Researcher: The target is a four-helix bundle protein from a Flavobacteriales bacterium: MPLHFDNVRKAVHAMLNDVVEQGFKHSLEFPNDSESAHKIIENANTSLTDIINFARKDNLMHNADVKQEAFRHTIKQAEKTSLKLLSEIQQMRRHQIMTKHKLKKSDLVTK

The starting nanobody is: DVQLQASGGGSVQAGGSLRLSCVASQNVSTLKAVGWYRQVPGSQRERVALIFNSRTHFAGSVEGRFTISRDNAKNSIYLQMNNLKPEDSAVYYCRAFKDLFYWGQGTQVTVSS

Predicted structure:
Amino acid sequence: MPLHFDNVRKAVHAMLNDVVEQGFKHSLEFPNDSESAHKIIENANTSLTDIINFARKDNLMHNADVKQEAFRHTIKQAEKTSLKLLSEIQQMRRHQIMTKHKLKKSDLVTK
Amino acid sequence: DVQLQASGGGSVQAGGSLRLSCVASQNVSTLKAVGWYRQVPGSQRERVALIFNSRTHFAGSVEGRFTISRDNAKNSIYLQMNNLKPEDSAVYYCRAFKDLFYWGQGTQVTVSS
Repeated sequence: MPLHFDNVRKAVHAMLNDVVEQGFKHSLEFPNDSESAHKIIENANTSLTDIINFARKDNLMHNADVKQEAFRHTIKQAEKTSLKLLSEIQQMRRHQIMTKHKLKKSDLVTK
Repeated sequence: DVQLQASGGGSVQAGGSLRLSCVASQNVSTLKAVGWYRQVPGSQRERVALIFNSRTHFAGSVEGRFTISRDNAKNSIYLQMNNLKPEDSAVYYCRAFKDLFYWGQGTQVTVSS
């Protein structure tokens, strides 16, 4: 089924939502890591909003086959961007969990 | 598309209180996150308060002095600012997330010694 701009826009919005939700969740769970989480949220907002704006411009193309390939590229670009940012949040989470376990061990060893 | 209108700024002496209001053009219950940011000239906007999934977070500098709330009946988001300090002086912006992020217009808060 051919892609329309509205399909691209909705897909990119869903990707933004995923990053934003994971970023907010991390920020609330680990307050000391809040600035790093919100930096990722802002990067997602800027990057994915720019992608939507380029797709809006591509929607003005007259050649249907060229427009379809542009939309497919846009979705792949957005997926790559969102997955990278989600991975960064997960990496931050793993680091916070390891740090928490390290401090717990230190407390038990000292007296 | 969500439009946000912030108001309630003004001048107060240190130790005073102000309540900022933000009225949304859409039902505030549909907003996934709401918050307040502030900016002094020459600096980036600083996050002050956030509500996400009924949990709140505050900047360390305002914790214990500010509260944030959502009033679905009035379609509004509030920032209650108590025990104000001169360093709280800034332009305050409300912000919301639904499908995208949306900003309100700023409202000036000035706290004099």

Where is the site?

Modeller: It lies on the target's helices, where Leu16, Val20, Phe24, Leu28 and Ile41 offer nonpolar surface among polar residues such as Glu21 and Glu42. Numbering is sequential along each chain, not by an antibody scheme. Every structure and effect here is a prediction, with no binding measurements behind it.

Researcher: What does Leu50Pro/Phe97Arg do to the nanobody?

Modeller: Predicted affinity is much lower, and no reliable pose emerges. Leu50 in CDR2 rests on target Phe24, and Phe97 in CDR3 covers target Leu16, Asn17 and Val20. Proline may distort the strand, while arginine brings charge to a largely nonpolar patch.

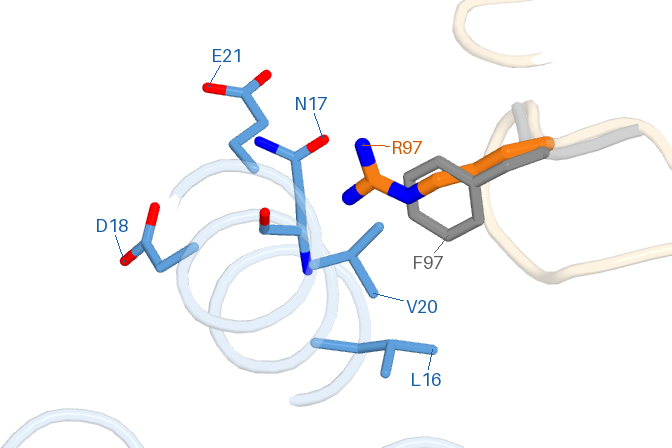
Phe97Arg on the earlier pose near target Leu16, Asn17 and Val20, with the old side chain gray, the new orange and target residues blue. The close-ups each come from a single predicted structure, whose polar contacts are dashed; the text follows the consensus of the predictions, so the two can differ.

Researcher: And Lys32Glu/Thr56Ser?

Modeller: This is predicted to diminish binding sharply, leaving no dependable pose. Lys32 in CDR1 hydrogen-bonds to target Asn17, whereas Thr56 only grazes target Leu28. Nearby target Glu21 may repel the new glutamate.

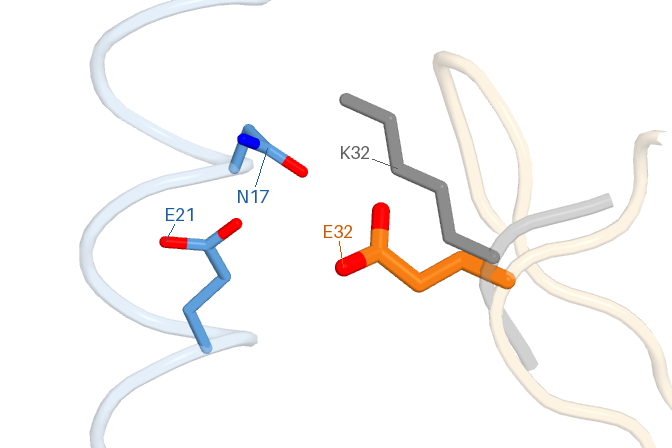
Lys32Glu beside target Asn17 and Glu21.

Researcher: What about Arg95Ile/Asp99Ser/Leu100Asn/Phe101Ser in CDR3?

Modeller: Predicted affinity is far lower, with the placement uncertain. The changes remove Arg95's salt bridge to target Glu42, Leu100's packing against target His13, and the Phe101 ring lying against target Val20, Phe24, Ile41 and Asn45. Any of these could matter.

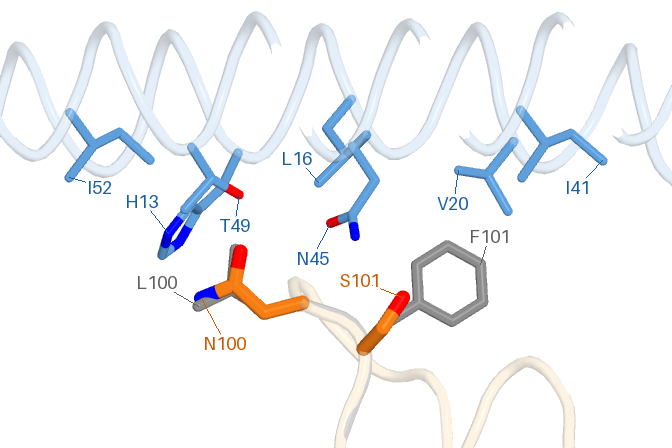
Phe101Ser and Leu100Asn on the earlier pose near target His13, Val20 and Ile41.

Researcher: How does His57Asn/Phe101Tyr fare?

Modeller: It is predicted to diminish binding greatly, and no convincing pose forms. His57 in CDR2 normally meets target Leu28. Tyrosine preserves the ring at 101, but its hydroxyl may fit poorly in those mostly nonpolar surroundings.

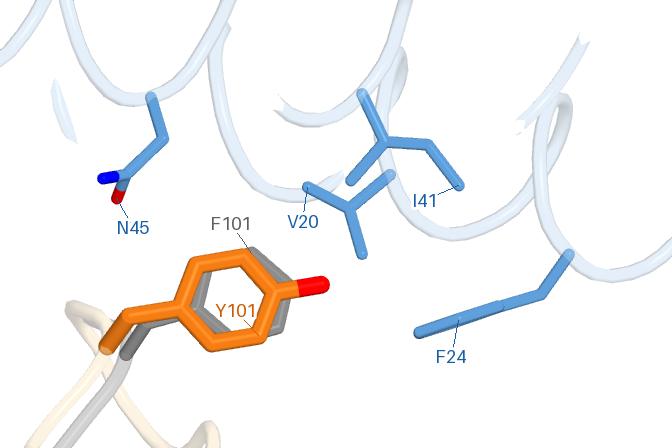
Phe101Tyr among target Val20, Phe24, Ile41 and Asn45.

Researcher: And Asn53Arg/Asp99Glu?

Modeller: Predicted affinity is higher, making this the best design so far. Asn53 in CDR2 has no steady partner, but arginine forms a salt bridge with target Glu21, despite the positive target Lys25 nearby. Glu99 rests against target His13, which the shorter aspartate only brushes. Extra reach plausibly helps at either position.

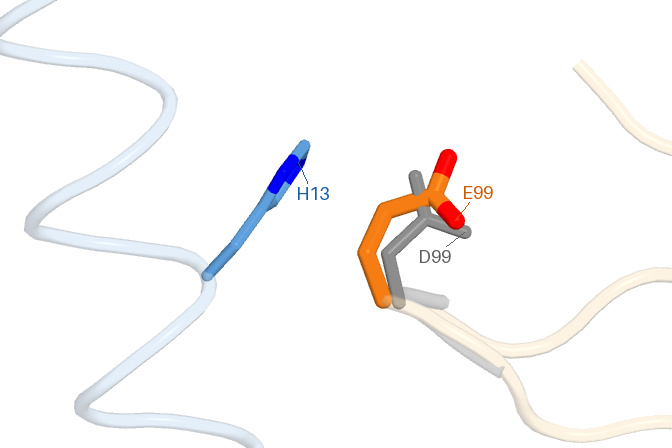
Asp99Glu beside target His13.

Researcher: From there, what does Arg53Lys/Phe101Leu do?

Modeller: Predicted affinity is much lower, without a trustworthy pose. Lysine keeps the charge but may not reproduce arginine's pairing with target Glu21. Leucine stays nonpolar but may fill the space between target Val20, Phe24 and Ile41 less well than a ring.

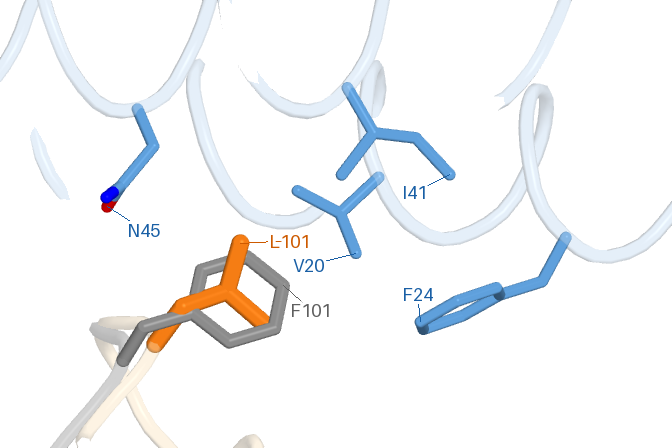
Phe101Leu among target Val20, Phe24, Ile41 and Asn45.

Researcher: What about Arg53Asn/Lys98Asn?

Modeller: The pair is predicted to diminish binding severely, with no clear pose. The bridge to target Glu21 goes, yet the starting design manages with Asn53, and Lys98 only skims target Asn17. The contacts don't explain so large a drop.

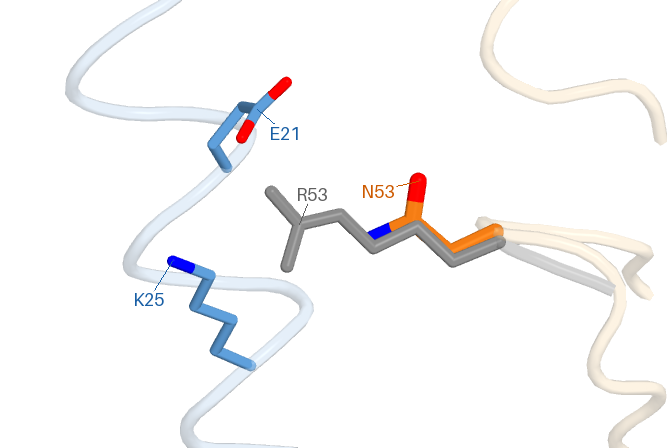
Arg53Asn on the earlier pose beside target Glu21 and Lys25.

Researcher: And Phe97Asp/Lys98Arg/Leu100Ile/Phe101Val?

Modeller: Predicted affinity is lower, and the nanobody sits differently. Asp97 hydrogen-bonds to target Ser27 and His38, Val101 lies against target Ser34 and His38, and Arg98 and Ile100 make only glancing contact. Losing both rings probably releases CDR3 from the patch around target Val20.

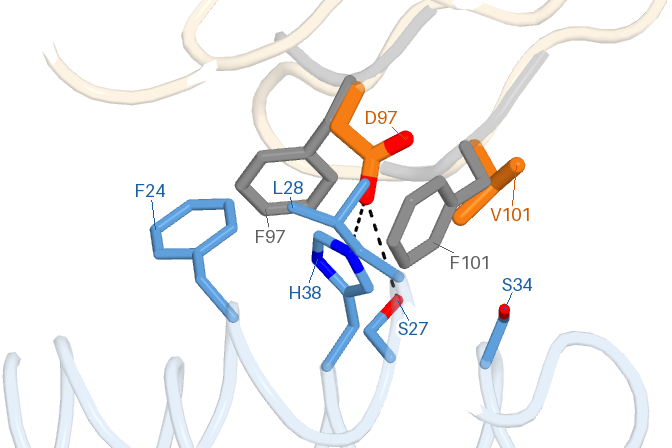
Phe97Asp and Phe101Val near target Ser27, Ser34 and His38, with the old binder laid onto the new pose.

Researcher: How about Arg53Glu/Phe101Leu?

Modeller: Predicted affinity is far lower, and the pose is unresolved. Glutamate would face target Glu21 with like charge. However, Leu101 also appears in the unfavorable lysine variant, so the missing ring may be the common cause.

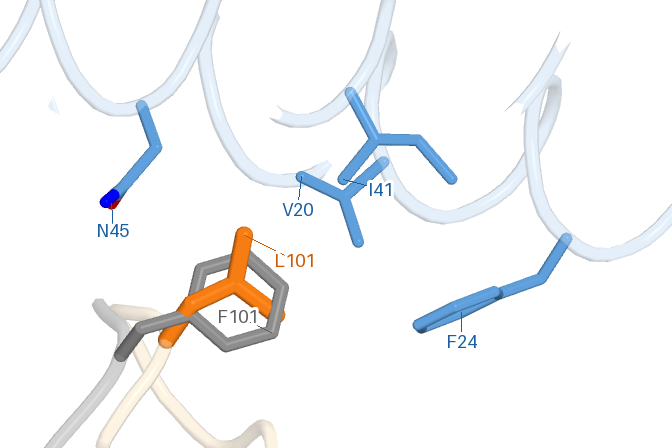
Phe101Leu surrounded by target Val20, Phe24, Ile41 and Asn45.

Researcher: What comes of His57Lys/Arg95His/Phe97Tyr/Glu99Ile?

Modeller: They are predicted to diminish binding heavily, leaving no credible pose. Histidine is shorter than arginine and mostly neutral, so it probably cannot maintain the bridge to target Glu42. The other changes alter side chains facing target Leu28, Val20 and His13, so the cause is unclear.

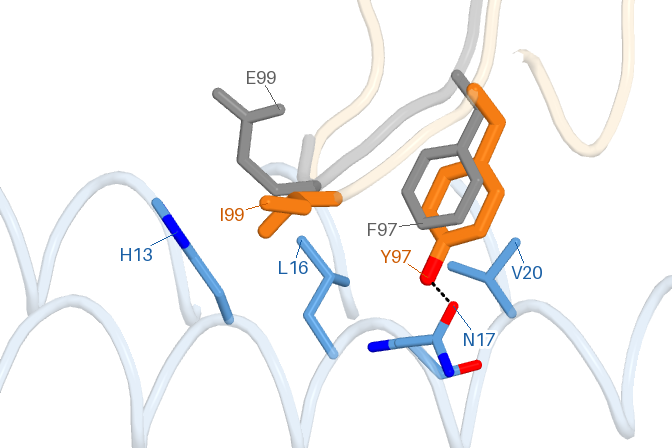
Phe97Tyr and Glu99Ile near target His13, Leu16, Asn17 and Val20.

Researcher: And Val34Met/His57Thr?

Modeller: This is predicted to boost binding, and becomes the best design so far. Thr57 lies against target Leu28 as histidine does, and CDR1 position 34 has no steady target contact before or after. Framework Arg47 even loses its hydrogen bond to target His38, so the contacts don't account for the gain.

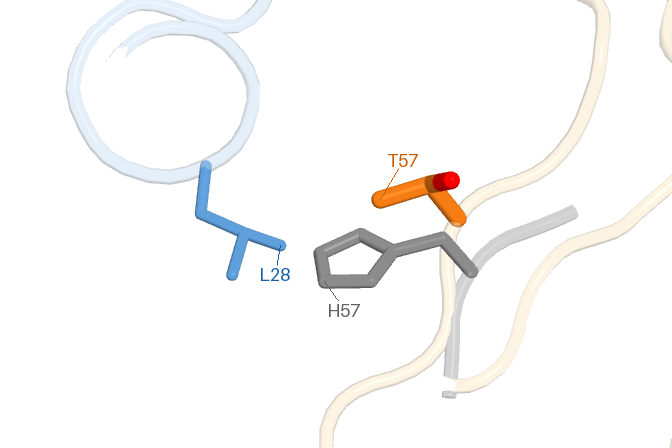
His57Thr beside target Leu28.

Researcher: On that background, what about Lys32Thr/Arg55Tyr?

Modeller: Predicted affinity is lower. Thr32 gives up the hydrogen bond to target Asn17 and scarcely reaches target Glu21. Tyr55 in CDR2 keeps arginine's contact with target Leu28, and the nanobody's Phe52 gains one with target Lys25. Threonine may be too short to replace what lysine offers.

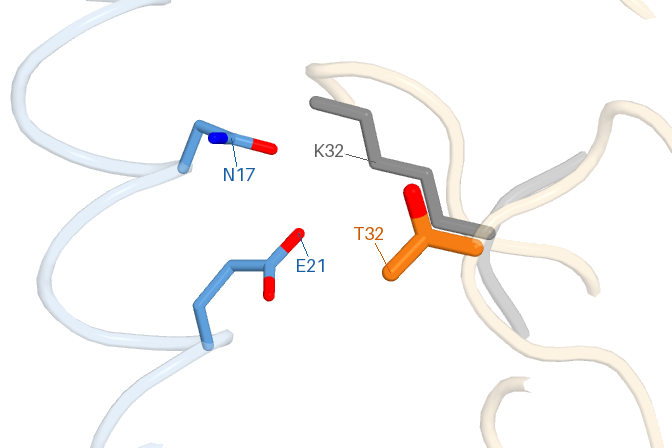
Lys32Thr beside target Asn17 and Glu21.

Researcher: What does Arg55Ala/Phe101Glu do?

Modeller: It is predicted to diminish binding steeply, with no reliable placement. Alanine offers target Leu28 little surface, and glutamate would put a charge against target Val20, Phe24 and Ile41, probably at a high cost in shed water.

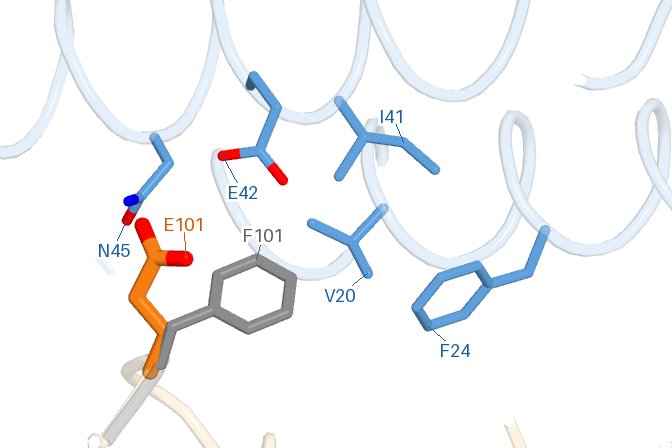
Phe101Glu on the earlier pose near target Val20, Phe24, Ile41 and Glu42.

Researcher: And Phe52Trp/Arg53Ser/Phe97Gly/Phe101His?

Modeller: Predicted affinity is much lower, and no pose is convincing. Tryptophan may crowd target Phe24 and Leu28, where Phe52 sits. Serine gives up the bridge to target Glu21, while glycine and histidine strip nonpolar surface from CDR3.

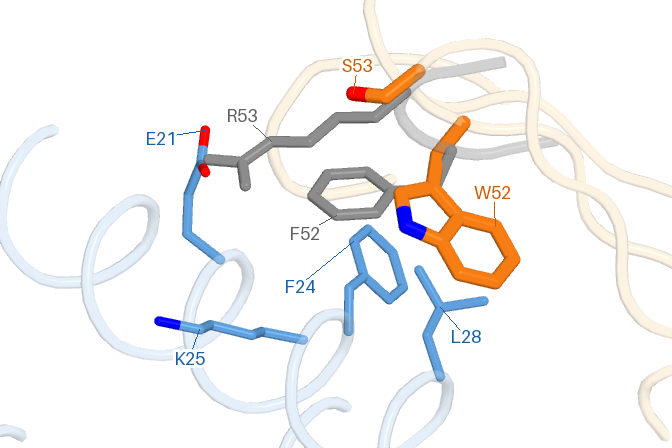
Phe52Trp and Arg53Ser on the earlier pose near target Glu21, Phe24, Lys25 and Leu28.

Researcher: How does Ala33Leu/Arg95Lys/Glu99His/Leu100Thr fare?

Modeller: Predicted affinity is far lower, again without a dependable pose. Ala33 in CDR1 sits against target Phe24, perhaps leaving no room for leucine. Lysine may pair less well with target Glu42, and the changes at 99 and 100 alter side chains resting on target His13.

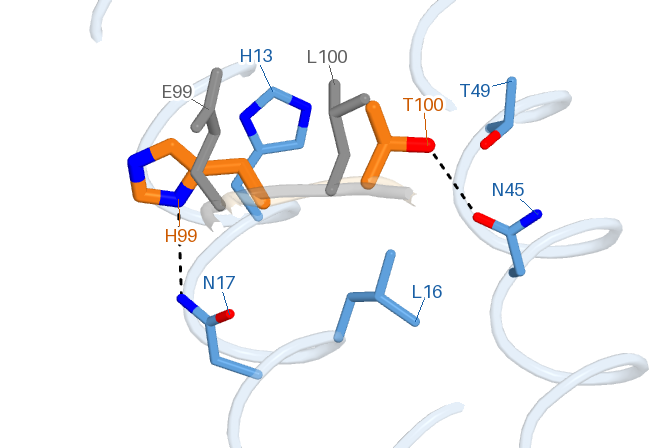
Glu99His and Leu100Thr near target His13, Leu16 and Asn17.

Researcher: What about Val28Ile/Leu31Phe/Lys32Leu/Leu100Ser?

Modeller: Together they are predicted to boost binding, giving a new best design so far. Leu32 trades the hydrogen bond to target Asn17 for packing against target Glu21, while Ser100 only brushes target His13 and Leu16. Nanobody Arg47 regains its bond to target His38, and Phe52 meets target Lys25. CDR1 positions 28 and 31 still lack steady target contacts, though they might reshape the loop. No single change can take the credit.

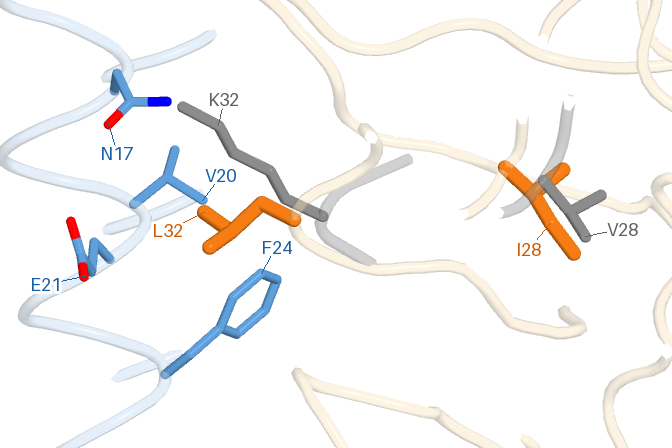
Lys32Leu and Val28Ile with target Asn17, Val20, Glu21 and Phe24.

Researcher: Which design is best overall?

Modeller: That one, with a confidently modelled interface and much higher predicted affinity than the start. It carries Val28Ile/Leu31Phe/Lys32Leu/Val34Met/Asn53Arg/His57Thr/Asp99Glu/Leu100Ser: DVQLQASGGGSVQAGGSLRLSCVASQNISTFLAMGWYRQVPGSQRERVALIFRSRTTFAGSVEGRFTISRDNAKNSIYLQMNNLKPEDSAVYYCRAFKESFYWGQGTQVTVSS

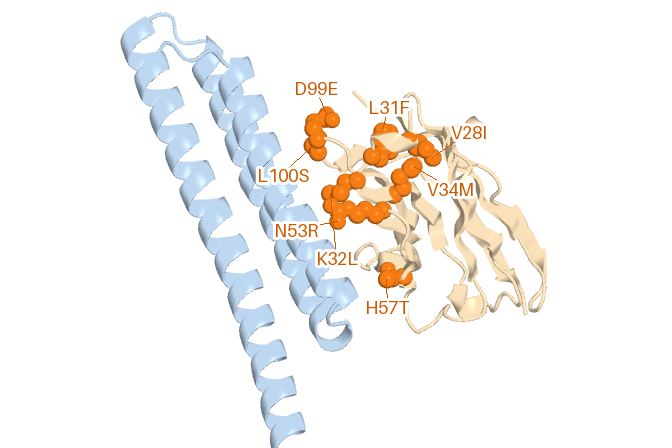
The final complex, with the target pale blue, the binder pale orange and side chains that differ from the start as orange spheres.

Researcher: So what does this target want from a binder?

Modeller: The predictions favor a nonpolar center: nanobody Phe97 and Phe101 around target Val20, with small Ala33, Leu50 and Phe52 against target Phe24. Around it, they favor arginines at 47, 53 and 95, pairing with target Glu35, Glu21 and Glu42 respectively. Nanobody Arg55 and Thr57 cover target Leu28, and Glu99 reaches target His13. Position 32 can take leucine instead of a hydrogen-bond donor, and position 100 can be small.

They argue against replacing Phe97, Phe101 or Arg95, even conservatively, and against acidic residues facing target Glu21. Every variant combines changes, so these preferences remain inferences.